# Tuning a minibinder against CbiX, swap by swap

A proline set inside a helix is the most distinctive residue of this site on CbiX, a bacterial sirohydrochlorin cobaltochelatase. Hydrophobic and charged side chains surround it, and its helix leads through a loop into a strand. The starting design, a helical minibinder of 92 residues, lay across this surface. All structures and effects described here were predicted, and none came from a binding measurement.

Target sequence: MKALIIAAHGSRKKESNLEIASLVERLSKKTSGSFDMVVHAFLQFADPLIEKKIDELVEKGVEKLVIFPFFLGSGSHILVDIPELVKKAQTTHGHVEFQLTRHLGKIEAIEDVILKEVTG

Starting binder: QSLLEYYEIFLDAFREQAGAQGRENASREDFIRFLEQNIPNTKKQLEQFREMREEFARDGDVSERDKEMYDRIVASTETDLRMLKIIKALLQ

The binder's first helix met target T91, T92 and H95. Its second ran along the loop and strand from target G94 to L100, and its third lay against the target helix carrying L79, V80, the proline P83 and K87. A script chose the swaps, and each trial was built on the running best and compared with it.

## 1. Q37->R + Q45->L

This pair was predicted to improve binding. Like the glutamine before it, binder R37 rested against target H95, but it added a salt bridge to target E63. Binder Q45 had hydrogen-bonded to the backbone of target V86 and touched Q90, whereas leucine packed against both. Either the charge pairing or the hydrophobic fit could have helped, and both swaps were carried forward.

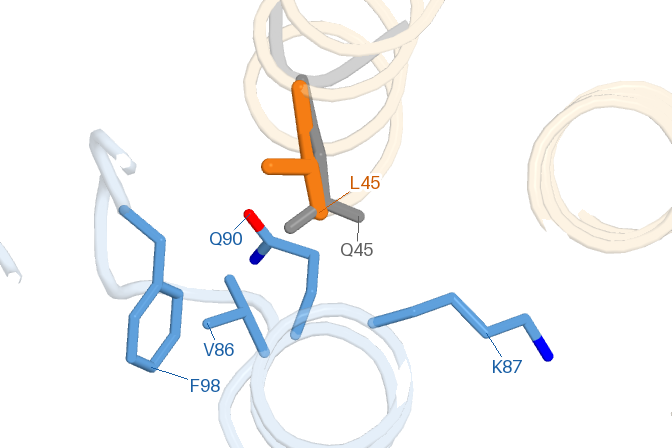
Q45->L beside target V86, K87, Q90 and F98, with the old side chain in gray, the new one in orange and target residues in blue. In every panel, a dashed line is a polar contact in that particular model; a bond that most other predictions lack is treated as absent in the text.

## 2. D66->E

Predicted binding hardly changed, so the running best stood. Aspartate and glutamate both lay against target L79. The longer side chain kept the negative charge and found no new partner.

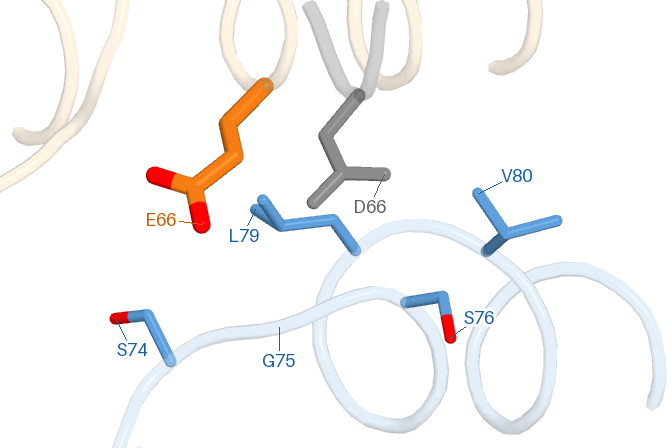
D66->E near target S76, L79 and V80.

## 3. Q17->E + R37->Q

The calculation had no clear preference, and the pair was left behind. Binder E17 hydrogen-bonded to target H95, where glutamine had simply packed. Position 37 stayed against that histidine but lost its salt bridge to target E63. This hinted that leucine had mattered more in trial 1, although the new hydrogen bond might have offset the lost bridge.

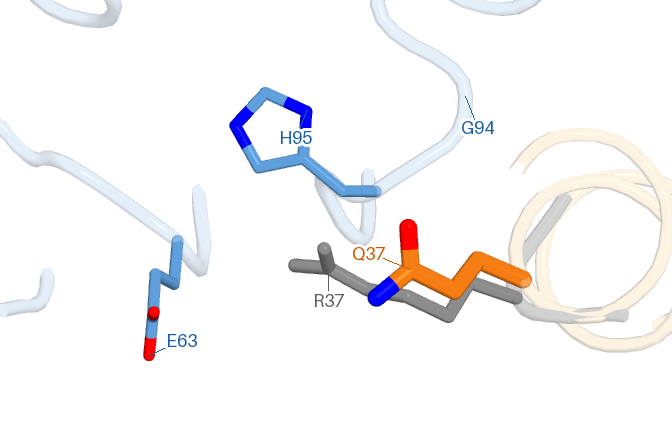
R37->Q with target E63, G94 and H95.

## 4. L45->I + F49->Q

Together, these swaps were predicted to weaken binding, and neither was kept. Binder I45 touched target F98 instead of V86 and Q90. The binder's F49 ring had covered target P83 and K87, but glutamine only grazed the lysine. Binder F10 also lost contact with target T91, as did binder M52 with target L100. Proline's ring and lysine's hydrocarbon stem suit an aromatic partner, so removing one was a plausible cost, though isoleucine's different branching may have contributed.

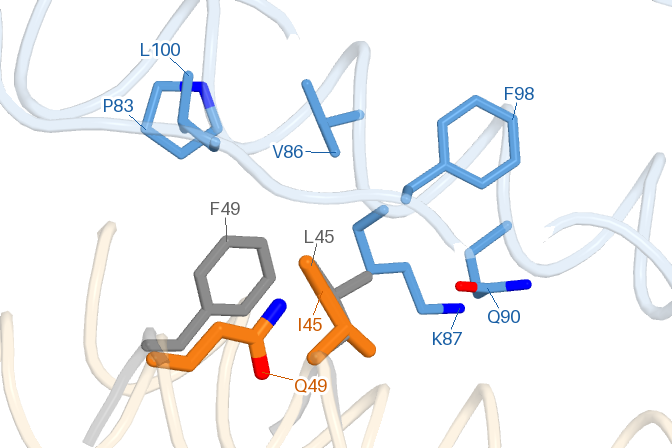
L45->I + F49->Q among target P83, V86, K87, Q90 and F98.

## 5. K44->F + T77->Y

By the model, this variant was far less likely to bind, and it was dropped. Binder F44 still lay against target E97 but could not form lysine's salt bridge. Binder T77 had scarcely reached target K87, whereas tyrosine pressed against K87 and Q90. Binder L45 and F49 even gained contacts, with target F98 and L100 respectively. The contacts did not readily explain so large a setback, though a bulky tyrosine may have crowded its polar neighbors.

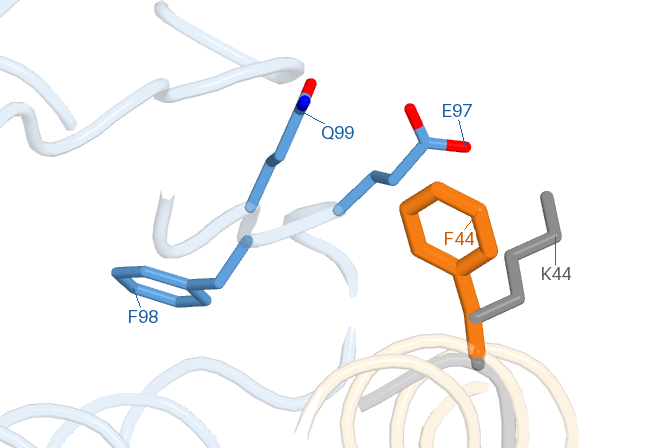
K44->F beside target E97, F98 and Q99.

## 6. K44->R

Arginine was predicted to be tolerated, with no gain, so lysine stayed. Both packed against target E97 and formed a salt bridge with it, as might be expected of two long, positively charged side chains.

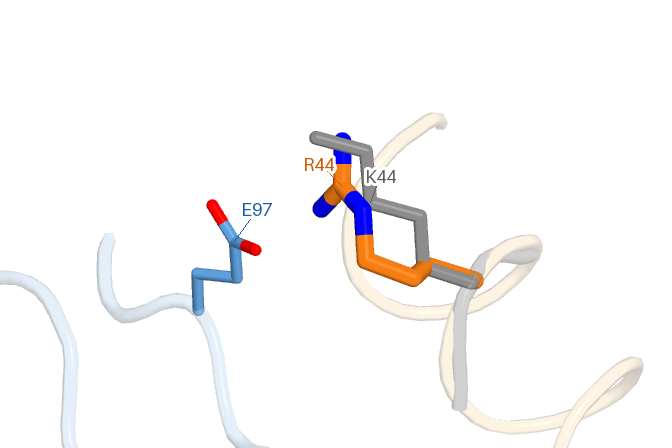
K44->R facing target E97.

## 7. F34->Y

The calculation favored this swap, which joined the running best. The ring remained against target G94, while its new hydroxyl hydrogen-bonded to the backbone of target T91. A salt bridge from binder D61 to target K106 also appeared. Made alone, the swap could take the credit, probably because it added a polar contact without giving up aromatic packing.

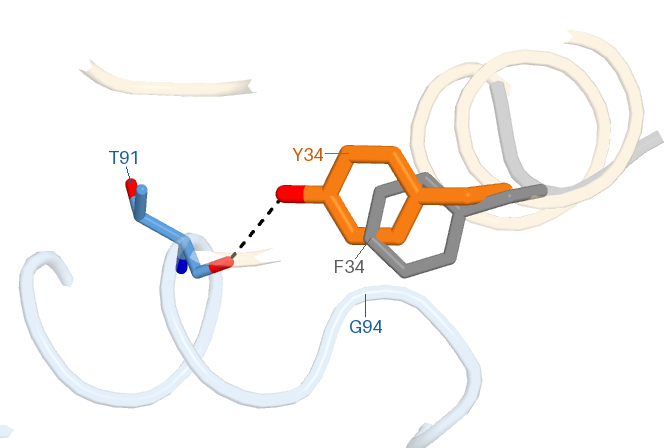
F34->Y next to target T91 and G94.

## 8. F49->V

Valine was predicted to impair binding and was not adopted. Phenylalanine had rested on target P83, but the smaller residue made no lasting contact with the target. Binder F10 and A13 lost their packing against target T91, and the hydrogen bond from binder Y34 moved to target G94. New contacts from binder D66 and I73 did not make up the difference. Hydrophobicity alone seemed insufficient at position 49 without the reach to meet the proline.

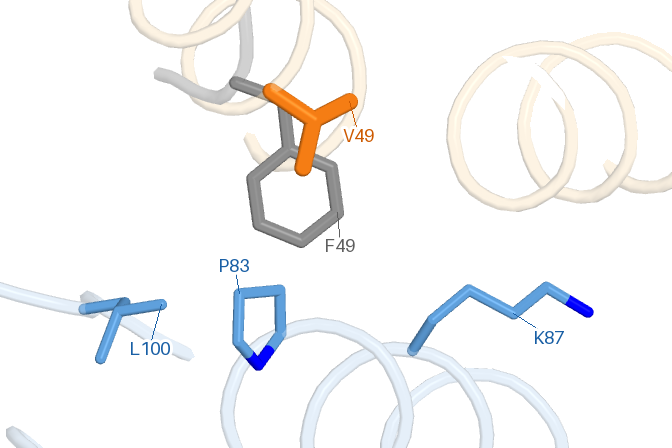
F49->V with target P83, K87 and L100.

## 9. N41->D + K44->A + D80->T

This combination was predicted to be severely damaging and was discarded. In the running best, binder N41 hydrogen-bonded to the backbone of target G94, H95 and V96, while binder K44 and D80 formed salt bridges with target E97 and K87 respectively. The variant could not be placed reliably on the target, so its contacts were unknown.

Asparagine's amide can donate hydrogen bonds to backbone carbonyls, which a charged aspartate cannot. That loss may have mattered, but it could not be separated from the removal of the charges at 44 and 80.

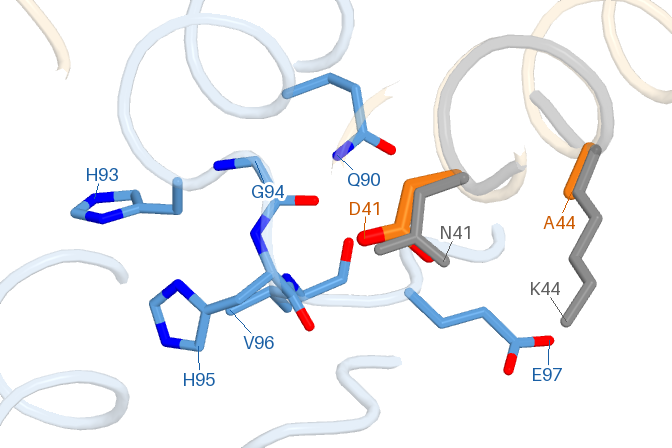
N41->D + K44->A, laid onto the earlier design's pose, near target G94, H95, V96 and E97.

## 10. N38->L

Leucine left predicted binding about where it was, and asparagine was retained. Binder L38 kept the packing against target G94, added a backbone-to-backbone hydrogen bond there and reached target Q90. Meanwhile, binder R37 lost its bridge to target E63, and binder N41 lost its bond to target H95 and its packing against V96. The gains and losses may have cancelled.

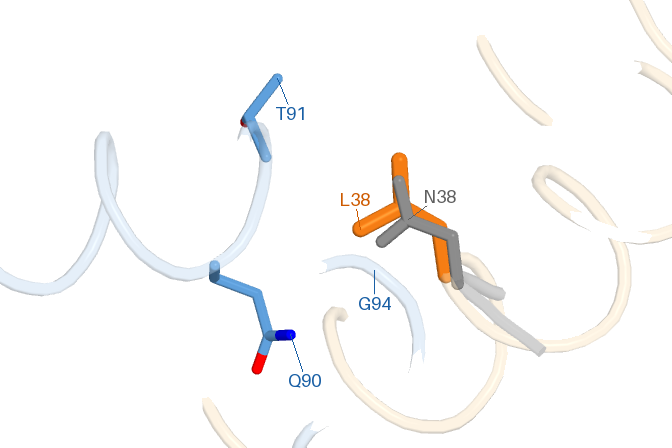
N38->L beside target Q90, T91 and G94.

## 11. M69->H

This variant was neither more nor less likely to bind, by the model, and was set aside. Histidine preserved methionine's contact with target V80 and added a hydrogen bond to target E84. Such a bond may bring little when both partners must give up water to form it.

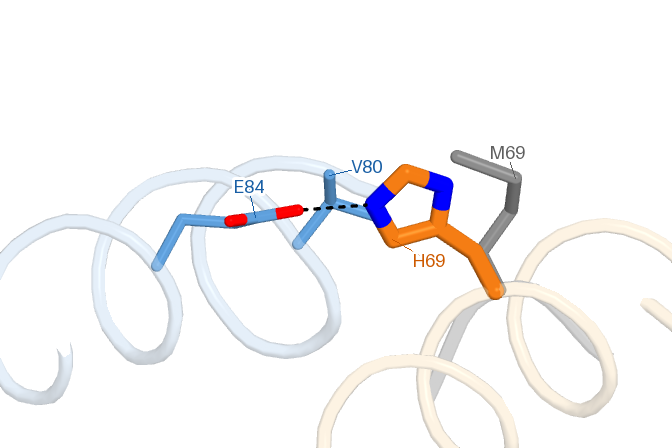
M69->H near target V80 and E84.

## 12. Q17->Y + A20->R + Y70->F

These swaps were predicted to strengthen binding, and all three entered the running best. Binder Y17 offered target H95 an aromatic ring in place of glutamine's amide. Binder R20 brushed target V58 and H93, where alanine had made no steady contact. Binder F70 stayed on target P83 but gave up tyrosine's contact with target L79.

Elsewhere, binder F10, A13 and Y34 lost contacts with target T91. Binder A13 moved to target T92, binder Y34 bonded to the backbone of target G94, and binder F49 gained target K87. Ring packing against the histidine was one possible benefit, but no swap was tested alone.

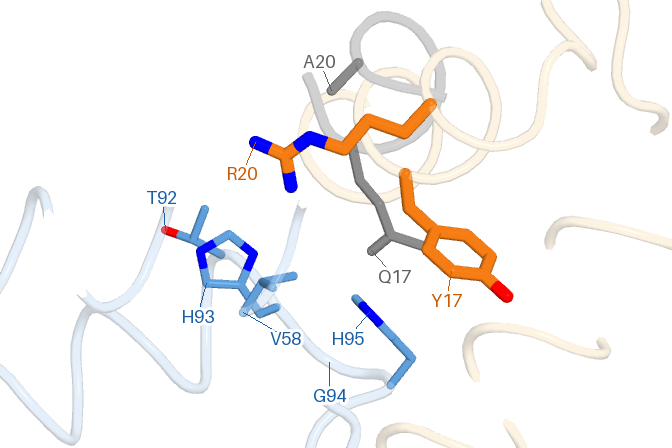
Q17->Y + A20->R with target V58, T92, H93 and H95.

## 13. F49->Y + F56->Y

The two tyrosines were predicted to be tolerated, without earning a place in the running best. Binder Y49 still covered target P83 and hydrogen-bonded to its backbone, but no longer packed against target K87. Binder Y56 touched target L79, as phenylalanine had. Other contacts came and went around target K87 and T91. Set beside the glutamine and valine variants, this supported a preference for an aromatic ring at 49.

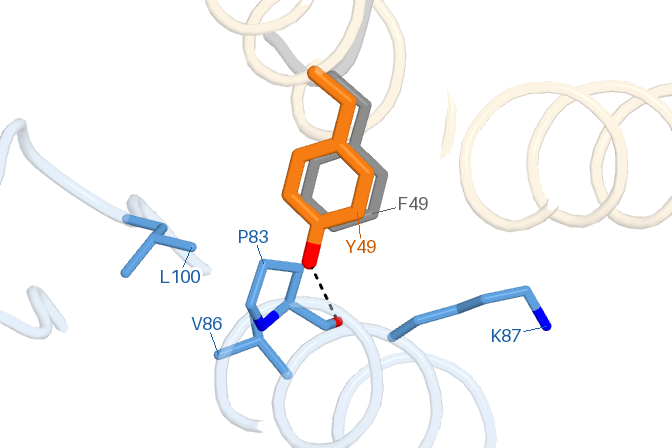
F49->Y among target P83, V86, K87 and L100.

## 14. F56->Y

On its own, this swap was neutral in the calculation, and phenylalanine stayed. Tyrosine held on to target L79 and added both packing and a hydrogen bond with target H103. Binder F10, D66 and F70 gained contacts too, so the contacts alone did not explain the lack of improvement.

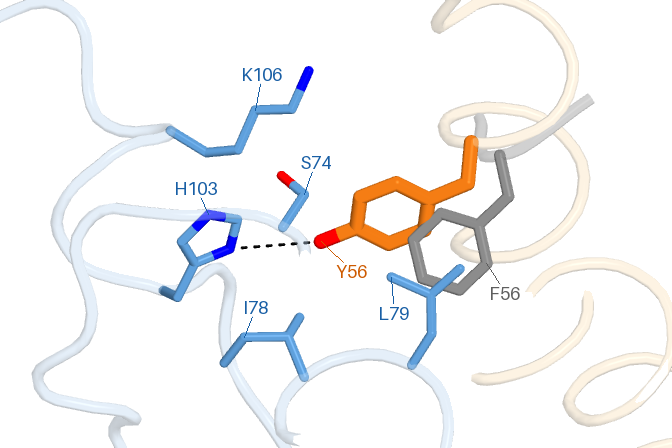
F56->Y near target L79, H103 and K106.

## 15. N41->G + L45->W + M52->W

The calculation strongly disfavored this trio, and the running best was unchanged. Glycine removed binder N41's hydrogen bonds to the backbone of target G94, H95 and V96, leaving only a faint contact with Q90. Binder W45 spread beyond target V86 and Q90 to F98, Q99 and L100, while binder W52 added target T101 to methionine's contact with L100.

Binder R37 lost its bonds to target E63 and H95, and binder K44 its packing against target E97. Losing the asparagine was a suspect shared with trial 9, but the bulky tryptophans, or glycine's tendency to loosen helices, could also have been responsible.

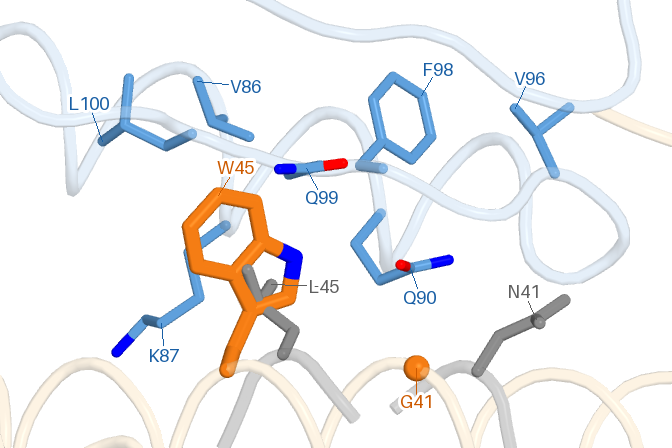
L45->W + N41->G beside target V86, Q90, V96, F98 and L100.

## 16. Y17->N + K44->S

Little change in binding was predicted, and the pair was not kept. Binder N17 only skimmed target T92, H93 and H95, where tyrosine had packed against H95. Binder S44 lost all steady contact, including the salt bridge to target E97. Among other shifts, binder R20 gained a bridge to target D55, which may have compensated. Neither the tyrosine nor the lysine appeared essential, suggesting that losing binder K44 did not by itself explain trials 5 and 9.

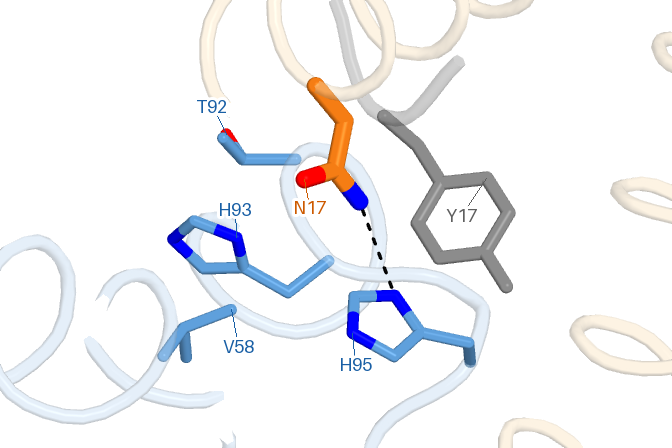
Y17->N with target V58, T92, H93 and H95.

## 17. A13->N

Asparagine was predicted to be tolerated but not advantageous, so alanine remained. Binder N13 kept the contact with target T92 and hydrogen-bonded to the backbone of target T91. Binder Y34 lost its packing against target G94, perhaps offsetting the gain.

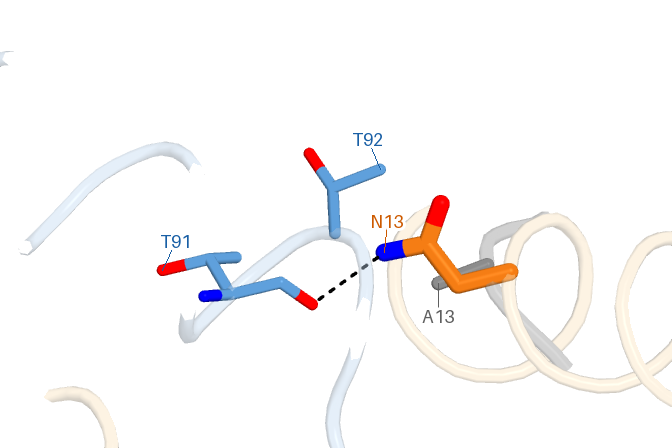
A13->N next to target T91 and T92.

## The overall best design

The design from trial 12 finished on top and was, by the model, far more likely to bind than the start, with a confidently predicted interface. It carried Q17->Y + A20->R + F34->Y + Q37->R + Q45->L + Y70->F.

Final binder: QSLLEYYEIFLDAFREYAGRQGRENASREDFIRYLERNIPNTKKLLEQFREMREEFARDGDVSERDKEMFDRIVASTETDLRMLKIIKALLQ

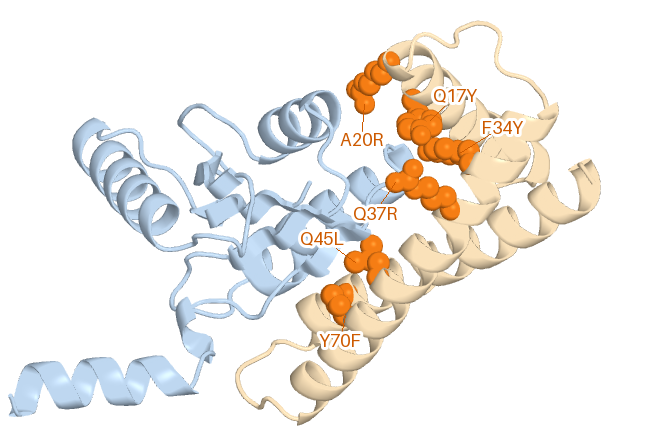
The whole final complex, with the target in pale blue, the binder in pale orange and side chains that differ from the start as orange spheres.

## What CbiX wants from a binder

Along the target helix, the predictions favored well-fitted hydrophobic side chains. The clearest case was an aromatic ring at binder position 49, over target P83. Binder F70 and I73 shared that proline, and binder L45 covered target V86 and Q90.

At the target loop, they favored side chains able to hydrogen-bond to backbone. Tyrosine at binder position 34 was the only improvement isolated by a single swap. Binder N41 looked worth preserving, although it was only ever replaced alongside other residues. The best design also paired binder R37, K44, E55, D59 and D80 with the opposite charges of target E63, E97, R102, K106 and K87 respectively, though the bridges from 37 and 44 appeared replaceable.

The predictions argued against a small side chain at binder position 49, and against combinations that removed its ring, replaced N41 or put large aromatics at 45 and 52 or at 44 and 77. Extra hydrogen bonds from binder positions 13, 56 and 69 brought no predicted benefit. What the calculation favored overall was a binder that kept the proline covered and the loop's backbone engaged.